A binder for this site on the large ribosomal subunit protein uL30 of Acidithiobacillus had to deal with a mixed surface, where exposed aromatic and aliphatic side chains lay among positively charged arginines, spread over strands, helices and a loop.

Target sequence: MEVTMTDRVRVTLVRSLIGVTEKHRATVRGIGLRHTWHSVERDLTPELQGMLAKVPYLLRWEVIR

Starting antibody Fv: VH: QVQLVQSGAEVKKPGSSVKVSCKASGYTFSKHPVHWVRQAPGQGLEWMGEILASYDFIDYNQRFKGRVTITADESTSTAYMELSSLRSEDTAVYYCARPGNNRSLYLDIWGQGTLVTVSS VL: DIVMTQTPLSLSVTPGQPASISCRSSQSLVGSDGKSQLHWYLQKPGQSPQLLIYEVSKRFSGVPDRFSGSGSGTDFTLKISRVEAEDVGVYYCMQMMQTPYTFGQGTKLEIK

Predicted starting complex, target first:
């Protein structure tokens, strides 16, 4: 069983983390985002999908190749 | 069709409060933020704040912090903006608005506006 | 706060002629994804604002192609290639890069 999700995504933090719950800030840090309007490129793993789903209001993301 | 329908015009005295409602229809209310924007007569637009109730997220323009309270009732798909300690300068049309989808950072759906007049 | 400055504040145009409106931000609106959250709205007389252009240059659904947007960094332009009577109203630029989100002062477009 070797099938995995191999799409890559660019994830951008689009809102300030001021006033955001600590749980949601921790999720943003787990994605690898530190500063508003900065991006990271990550493999779209099930783990990343779970993090994206927790804080969609803070993020914009798109598939890249 | 997606709509935002606001409560009717109000006339208020200085020092009182007003609560404007914004009822959403035609979409899943909890998935989209609601923004509040006001416009004094003959003036430009001023963003007041936003709420995204499903994530317990509220952000206020600091110019109004302490006087504005933004809330939402997911069961009725209705957002509310309450402005307290009203002054004549608060006479304006108050709009609710939302982005078209949860990844968009632009306001493409607007309510019809609610005129609030503050006079003695 | 990011200050948005529009010029001109008033514009009188003969039907069929072009119009151009400038919007300048007090700081750069470029995100690391290469996109700028700079949007243009039209408020027709007696109506709510309506979206024309999003992310600098993208026309919103149903907006005629005579409307175009351009610019980058701190300087942005809305152009109308041939003004029609229905284009009368006040045009606003808006930044949604950081709160408080802010609008330009507005540009009133009138027909001569």
């Amino acid at each position: 069983m070797e099938v995995t999700m191999t799409d890559r995504v660019r994830v951008t933090l689009v809102r300030s983390l001021i006033g955001v719950t600590e749980k949601h800030r921790a999720t943003v840090r787990g994605i690898g985002l530190r500063h508003t309007w900065h991006s990271v490129e990550r493999d779209l793993t099930p783990e990343l999908q779970g993090m994206l789903a927790k804080v969609p209001y803070l993020l914009r993301w798109e598939v890249i190749r | 069709q997606v709509q935002l329908v606001q409560s009717g015009a109000e006339v208020k005295k200085p020092g009182s409060s007003v609560k404007v409602s914004c009822k959403a229809s035609g979409y899943t209310f909890s998935k989209h933020p609601v923004h509040w924007v006001r416009q004094a007569p003959g003036q430009g637009l001023e963003w007041m704040g936003e709420i995204l109730a499903s994530y317990d997220f509220i952000d206020y323009n600091q110019r109004f912090k302490g006087r504005v309270t933004i809330t939402a009732d997911e069961s009725t798909s209705t957002a509310y903006m309450e402005l307290s300690s009203l002054r004549s300068e608060d006479t304006a049309v108050y709009y609710c608005a939302r982005p078209g989808n949860n990844r968009s950072l632009y306001l493409d759906i607007w309510g019809q506006g609610t005129l609030v007049t503050v006079s003695s | 706060d990011i200050v948005m400055t529009q010029t001109p504040l008033s514009l009188s145009v003969t039907p069929g002629q072009p119009a151009s409106i400038s919007c300048r931000s007090s700081q750069s609106l470029v995100g690391s994804d290469g996109k700028s959250q700079l949007h243009w709205y039209l408020q027709k007389p007696g109506q709510s604002p309506q979206l024309l252009i999003y992310e600098v240059s993208k026309r919103f659904s149903g907006v005629p192609d005579r409307f175009s947007g351009s610019g980058s960094g701190t300087d942005f332009t809305l152009k109308i290639s041939r003004v029609e009577a229905e284009d009368v109203g006040v045009y606003y630029c808006m930044q949604m890069m950081q709160t408080p989100y802010t609008f330009g002062q507005g540009t009133k477009l009138e027909i001569k």

All structures and outcomes here were computed from predicted interfaces, not measured. Binder residues are marked HC (heavy chain) or LC (light chain) and numbered sequentially along each chain; unmarked residues belong to the target.

The first variant was HC Glu50Trp/LC Gly31Trp. The glutamate, in CDR-H2, had formed a salt bridge with Arg15, while the glycine, in CDR-L1, had only grazed Trp37. Computed binding went down, and the starting design remained the parent sequence. The variant could not be placed reliably, so the lost charge pair and the added bulk were only possible causes.

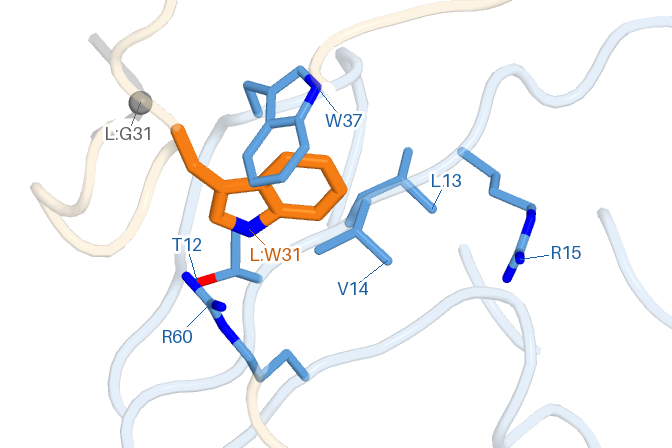
LC Gly31Trp laid onto the parent's pose, with the old residue in gray, the new one in orange and target residues, including Val14, Trp37 and Arg60, in blue. The close-ups each come from a single predicted structure, whose polar contacts are dashed; only those that persist from model to model count as bonds in the text.

HC Phe57Met/LC Gly31Lys/LC Asp33Ile replaced a CDR-H2 ring that lay against Arg15, Val20 and Tyr57, along with two CDR-L1 residues in marginal contact with the target. Predicted affinity decreased. No dependable structure emerged to show which substitution mattered.

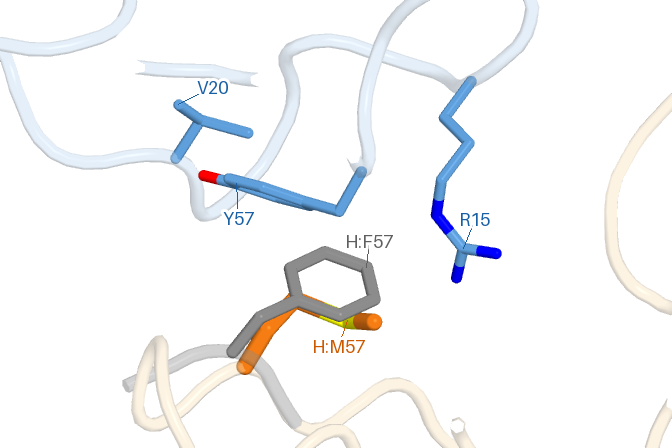
HC Phe57Met beside Arg15, Val20 and Tyr57.

In HC Phe57Glu/LC Gln37Asp/LC Glu55Gln, the same ring was exchanged together with a glutamine resting on Trp37 and a CDR-L2 glutamate paired with Arg60. By the model, this variant was less likely to bind. Its pose was uncertain, but placing carboxylates against nonpolar groups while giving up a salt bridge was plausibly costly.

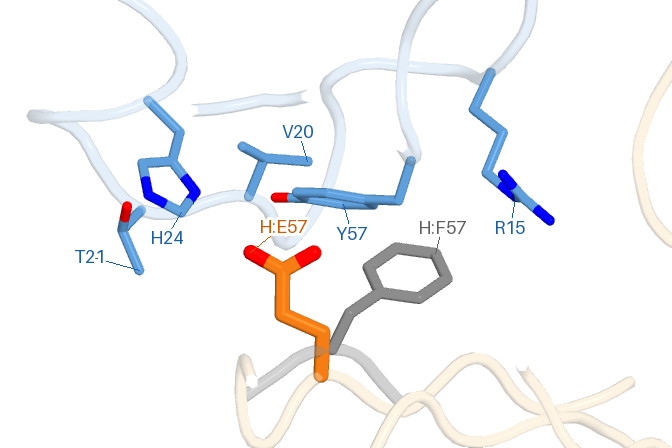
HC Phe57Glu laid onto the parent's pose, near Arg15, Val20, His24 and Tyr57.

HC Asn102Ser/HC Arg103Tyr/LC Lys35Trp altered CDR-H3, where the asparagine had brushed Pro56 and the arginine had leaned on Trp61, and removed a lysine close to the like-charged Arg60. The combination was expected to hurt. It gave no trustworthy pose, and any relief of repulsion was apparently outweighed.

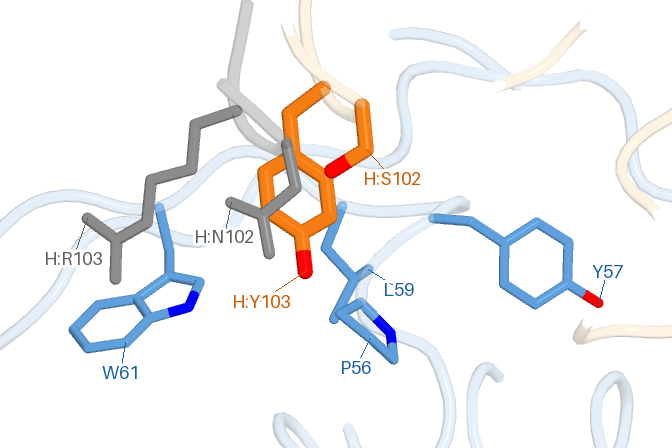
HC Asn102Ser and HC Arg103Tyr with Pro56, Tyr57, Leu59 and Trp61.

Next came HC Phe57Val/HC Arg103Met/LC Ser32Trp. Besides the HC contacts with Tyr57 and Trp61, this affected a CDR-L1 serine that touched His38 and hydrogen-bonded to Trp37 and Ser39. Computed binding fell. The model found no convincing arrangement, perhaps in part because an indole needs far more room than a hydroxyl.

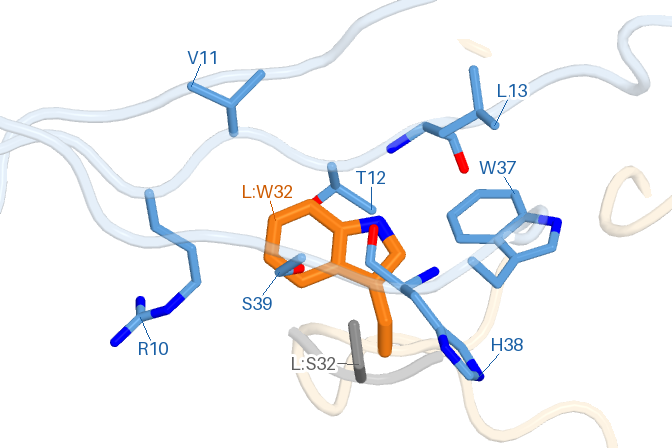
LC Ser32Trp laid onto the parent's pose, near Thr12, Trp37, His38 and Ser39.

HC Leu105Val/LC Met97Ile changed two residues lying against Trp37, one from CDR-H3 and one from CDR-L3; the leucine also reached Val14. Predicted affinity dropped, leaving the parent sequence unchanged. The new contacts could not be established, although beta-branched side chains may have lacked the reach of the originals.

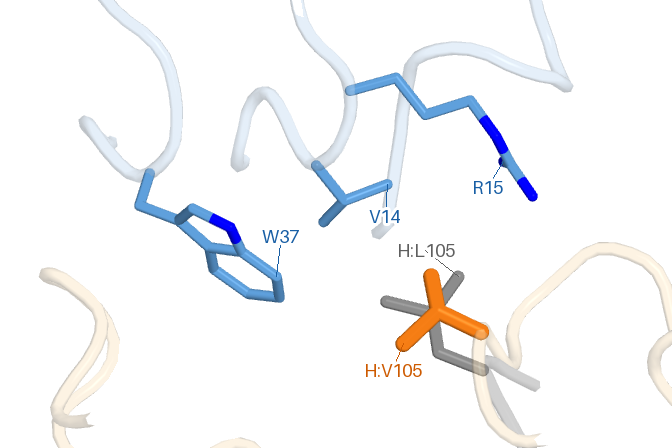
HC Leu105Val with Val14, Arg15 and Trp37.

LC Ser32Gly removed the side chain that had touched His38 and bonded to Trp37 and Ser39. Computed binding went up sharply, and this variant became the parent sequence. The glycine kept the main-chain hydrogen bond to the Trp37 backbone, and both its own backbone and that of LC Asp33 now bonded to Ser39. Losing the side chain probably let the loop settle directly against the target strand.

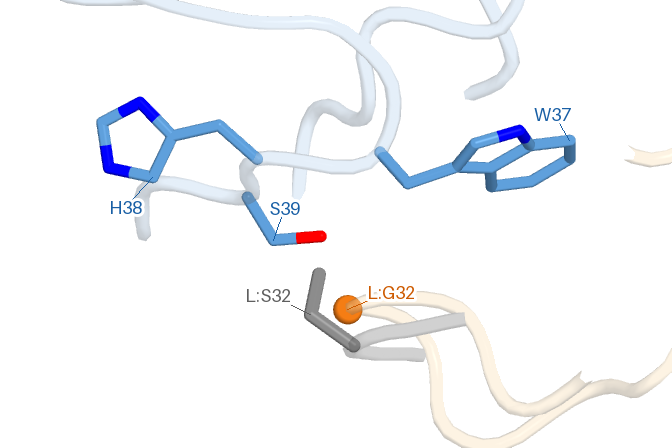
LC Ser32Gly alongside Trp37, His38 and Ser39.

LC Gly32Ser/LC Gln37Met restored the serine and replaced the glutamine resting on Trp37. The model rated it less likely to bind than the new parent. Methionine maintained the Trp37 contact and serine recovered its former bonds, but the LC Asp33 backbone let go of Ser39. The reversion was the likelier cause, though the methionine was not tested alone.

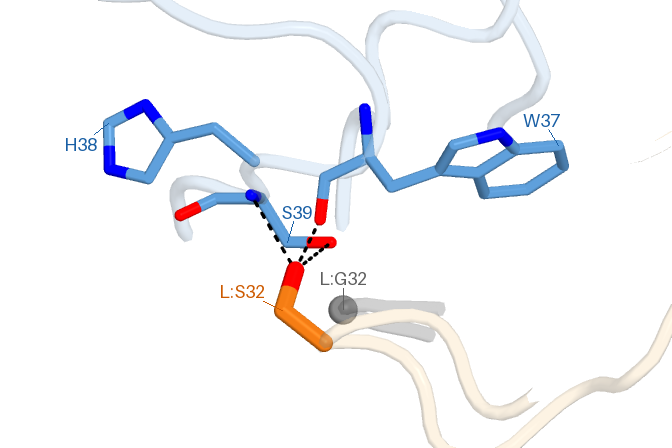
LC Gly32Ser alongside Trp37, His38 and Ser39.

LC Gly31Ile added a side chain where glycine had scarcely met Trp37. Predicted affinity decreased. The isoleucine made contact with Trp37, and Arg60 gained a salt bridge from LC Asp33 and packing from LC Lys35. However, the backbone bonds from LC Gly32 to Trp37 and from LC Asp33 to Ser39 disappeared, suggesting that they were worth more than the additions.

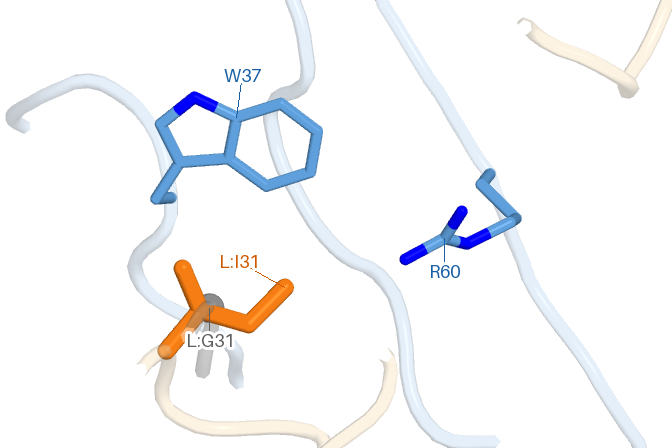
LC Gly31Ile with Trp37 and Arg60.

Two acidic residues were neutralized in LC Asp33Gln/LC Glu55Thr. The aspartate had rested on Thr12 while its backbone bonded to Ser39, and the glutamate had paired with Arg60. Computed binding fell steeply. No reliable pose was obtained, but the loss of negative charge facing a basic surface offered a reasonable explanation.

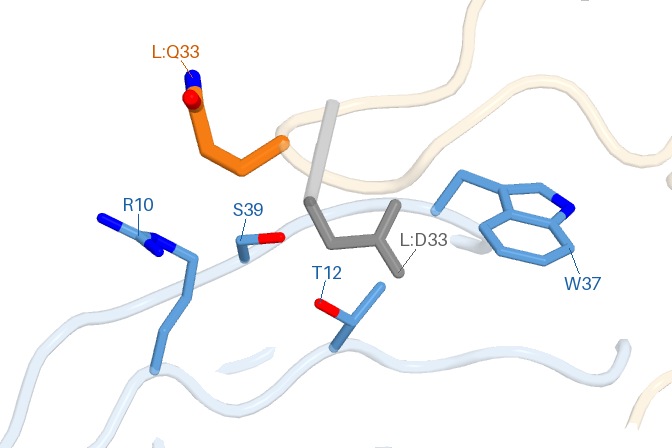
LC Asp33Gln among Arg10, Thr12, Trp37 and Ser39.

HC Pro33Phe/HC Asn102Ile replaced a CDR-H1 proline that skimmed Arg15 and an asparagine with no consistent contact in this parent. Predicted affinity increased, and both substitutions were carried forward. The phenylalanine lay against Arg15 and Tyr57, and the isoleucine against Pro56 and Tyr57. Together they probably buried more nonpolar surface, although their separate shares were unknown.

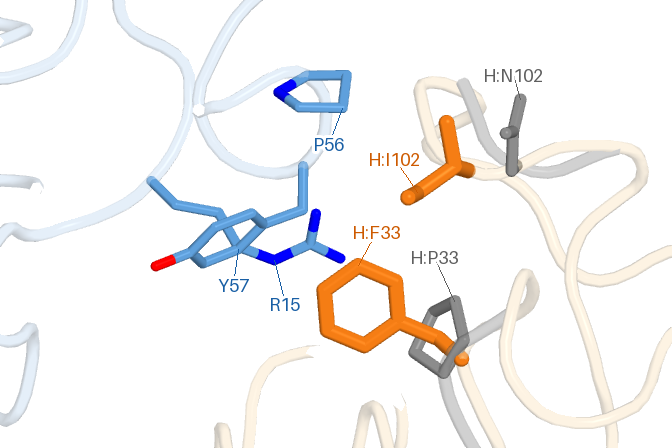
HC Pro33Phe and HC Asn102Ile with Arg15, Pro56 and Tyr57.

HC Phe57Pro changed only the ring spanning Arg15, Val20 and Tyr57. This substitution was expected to hurt and was not kept. Proline reached Tyr57 alone, which suggested that the breadth of the aromatic ring mattered, in keeping with the earlier variants carrying methionine, glutamate or valine here.

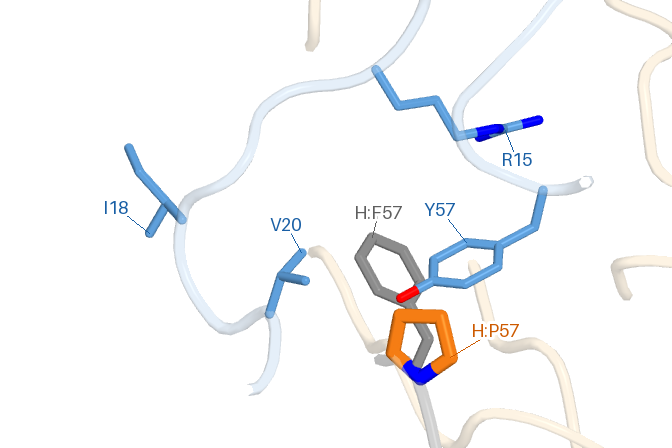
HC Phe57Pro near Arg15, Ile18, Val20 and Tyr57.

LC Gly32Tyr/LC Asp33Asn/LC Tyr101Asn altered the loop residues whose backbones bonded to Trp37 and Ser39, plus a CDR-L3 tyrosine at the fringe of Arg15. By the model, it was far less likely to bind. The new tyrosine kept the Trp37 backbone bond, hydrogen-bonded to His35 and lay against His35, Trp37 and His38. LC Asn33 touched Arg10 and bonded to Thr12, while LC Asn101 made no lasting contact. The bonds to Ser39 were gone, however, and LC Lys58 now sat near Arg60, so a displaced loop and charge repulsion may both have contributed.

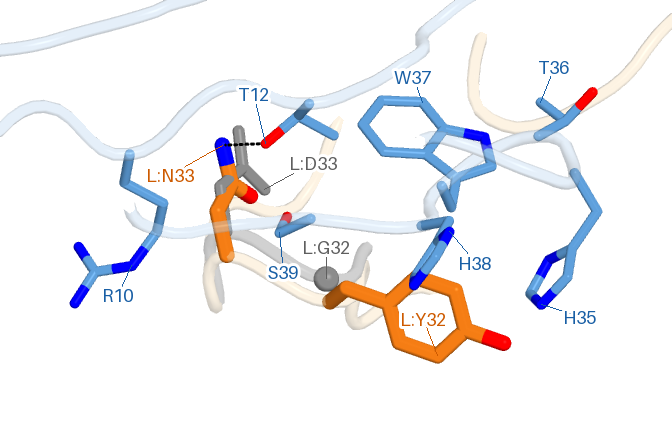
LC Gly32Tyr and LC Asp33Asn with Arg10, Thr12, His35, Trp37, His38 and Ser39.

In HC Leu52Ile/LC Lys35Arg/LC Met97Phe, the leucine had contacted Tyr57, the lysine had paired with Glu62 while lying near Arg60, and the methionine had met Trp37 through packing and a backbone hydrogen bond. Computed binding went up, making this the parent sequence. Isoleucine and phenylalanine preserved their predecessors' contacts. The arginine lost the Glu62 pairing and lay against Arg60 despite their like charges, LC Asp33 gained a salt bridge to Arg60, and HC Tyr55 lost contact with His24. The new charge pair or a closer nonpolar fit may have helped, but no single substitution could be credited.

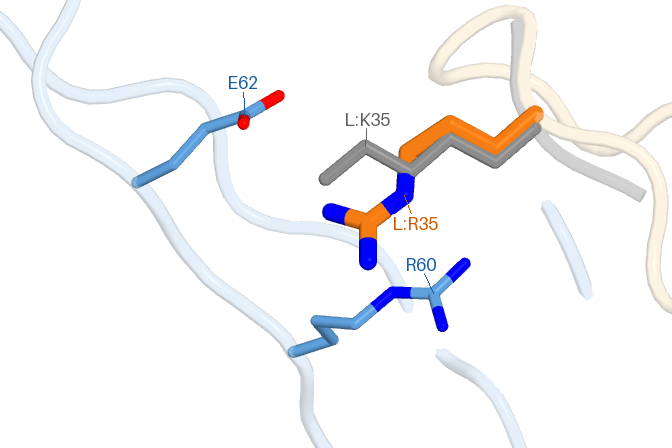
LC Lys35Arg with Arg60 and Glu62.

LC Gly31Glu placed an acid where glycine had been in faint contact with Trp37. Predicted affinity decreased greatly. The glutamate lay against Trp37 and formed a salt bridge with Arg60, yet the LC Asp33 backbone bond to Ser39 was lost. As with isoleucine, a side chain here seemed to disturb the loop, although the contacts did not explain the larger penalty.

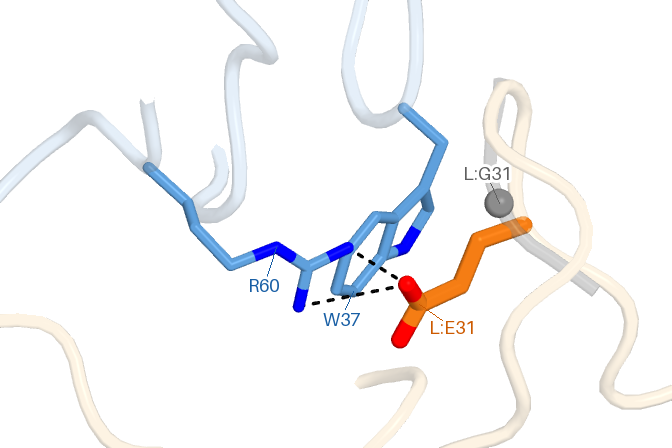
LC Gly31Glu with Trp37 and Arg60.

The best design overall therefore carried HC Pro33Phe/HC Leu52Ile/HC Asn102Ile/LC Ser32Gly/LC Lys35Arg/LC Met97Phe. Its interface was predicted with confidence, and its computed binding was far above that of the starting design.

Final sequence: VH: QVQLVQSGAEVKKPGSSVKVSCKASGYTFSKHFVHWVRQAPGQGLEWMGEIIASYDFIDYNQRFKGRVTITADESTSTAYMELSSLRSEDTAVYYCARPGNIRSLYLDIWGQGTLVTVSS VL: DIVMTQTPLSLSVTPGQPASISCRSSQSLVGGDGRSQLHWYLQKPGQSPQLLIYEVSKRFSGVPDRFSGSGSGTDFTLKISRVEAEDVGVYYCMQMFQTPYTFGQGTKLEIK

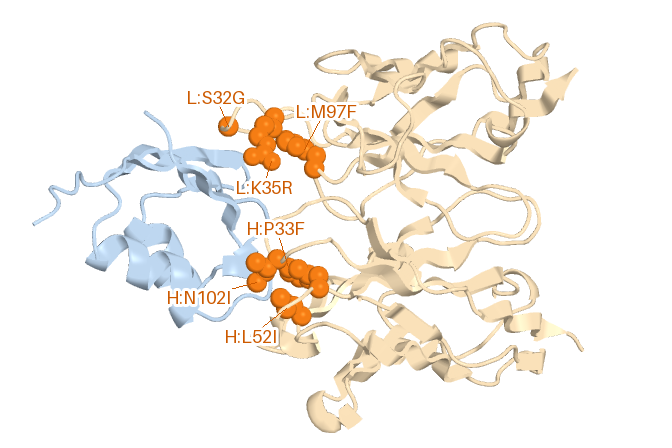
The whole final complex, with the target in pale blue, the binder in pale orange and side chains that differ from the start as orange spheres.

Taken together, the predictions favored broad nonpolar coverage of Tyr57 and its neighbors, supplied by aromatic rings at HC 33, 55 and 57 and aliphatic side chains at HC 52 and 102, with HC Arg103 resting on Trp61. Around Trp37 they favored hydrophobic residues with enough reach, HC Leu105 and LC Phe97, beside LC Gln37. The preferred design also met the target's arginines with acids: HC Glu50 for Arg15, and LC Asp33 and LC Glu55 for Arg60. In CDR-L1, the predictions favored glycine at LC 31 and 32, apparently so that the loop backbone could bond to Trp37 and Ser39. They argued against shrinking HC Phe57, against combinations that removed the acids, and against adding side chains at those glycines, even when doing so created new contacts.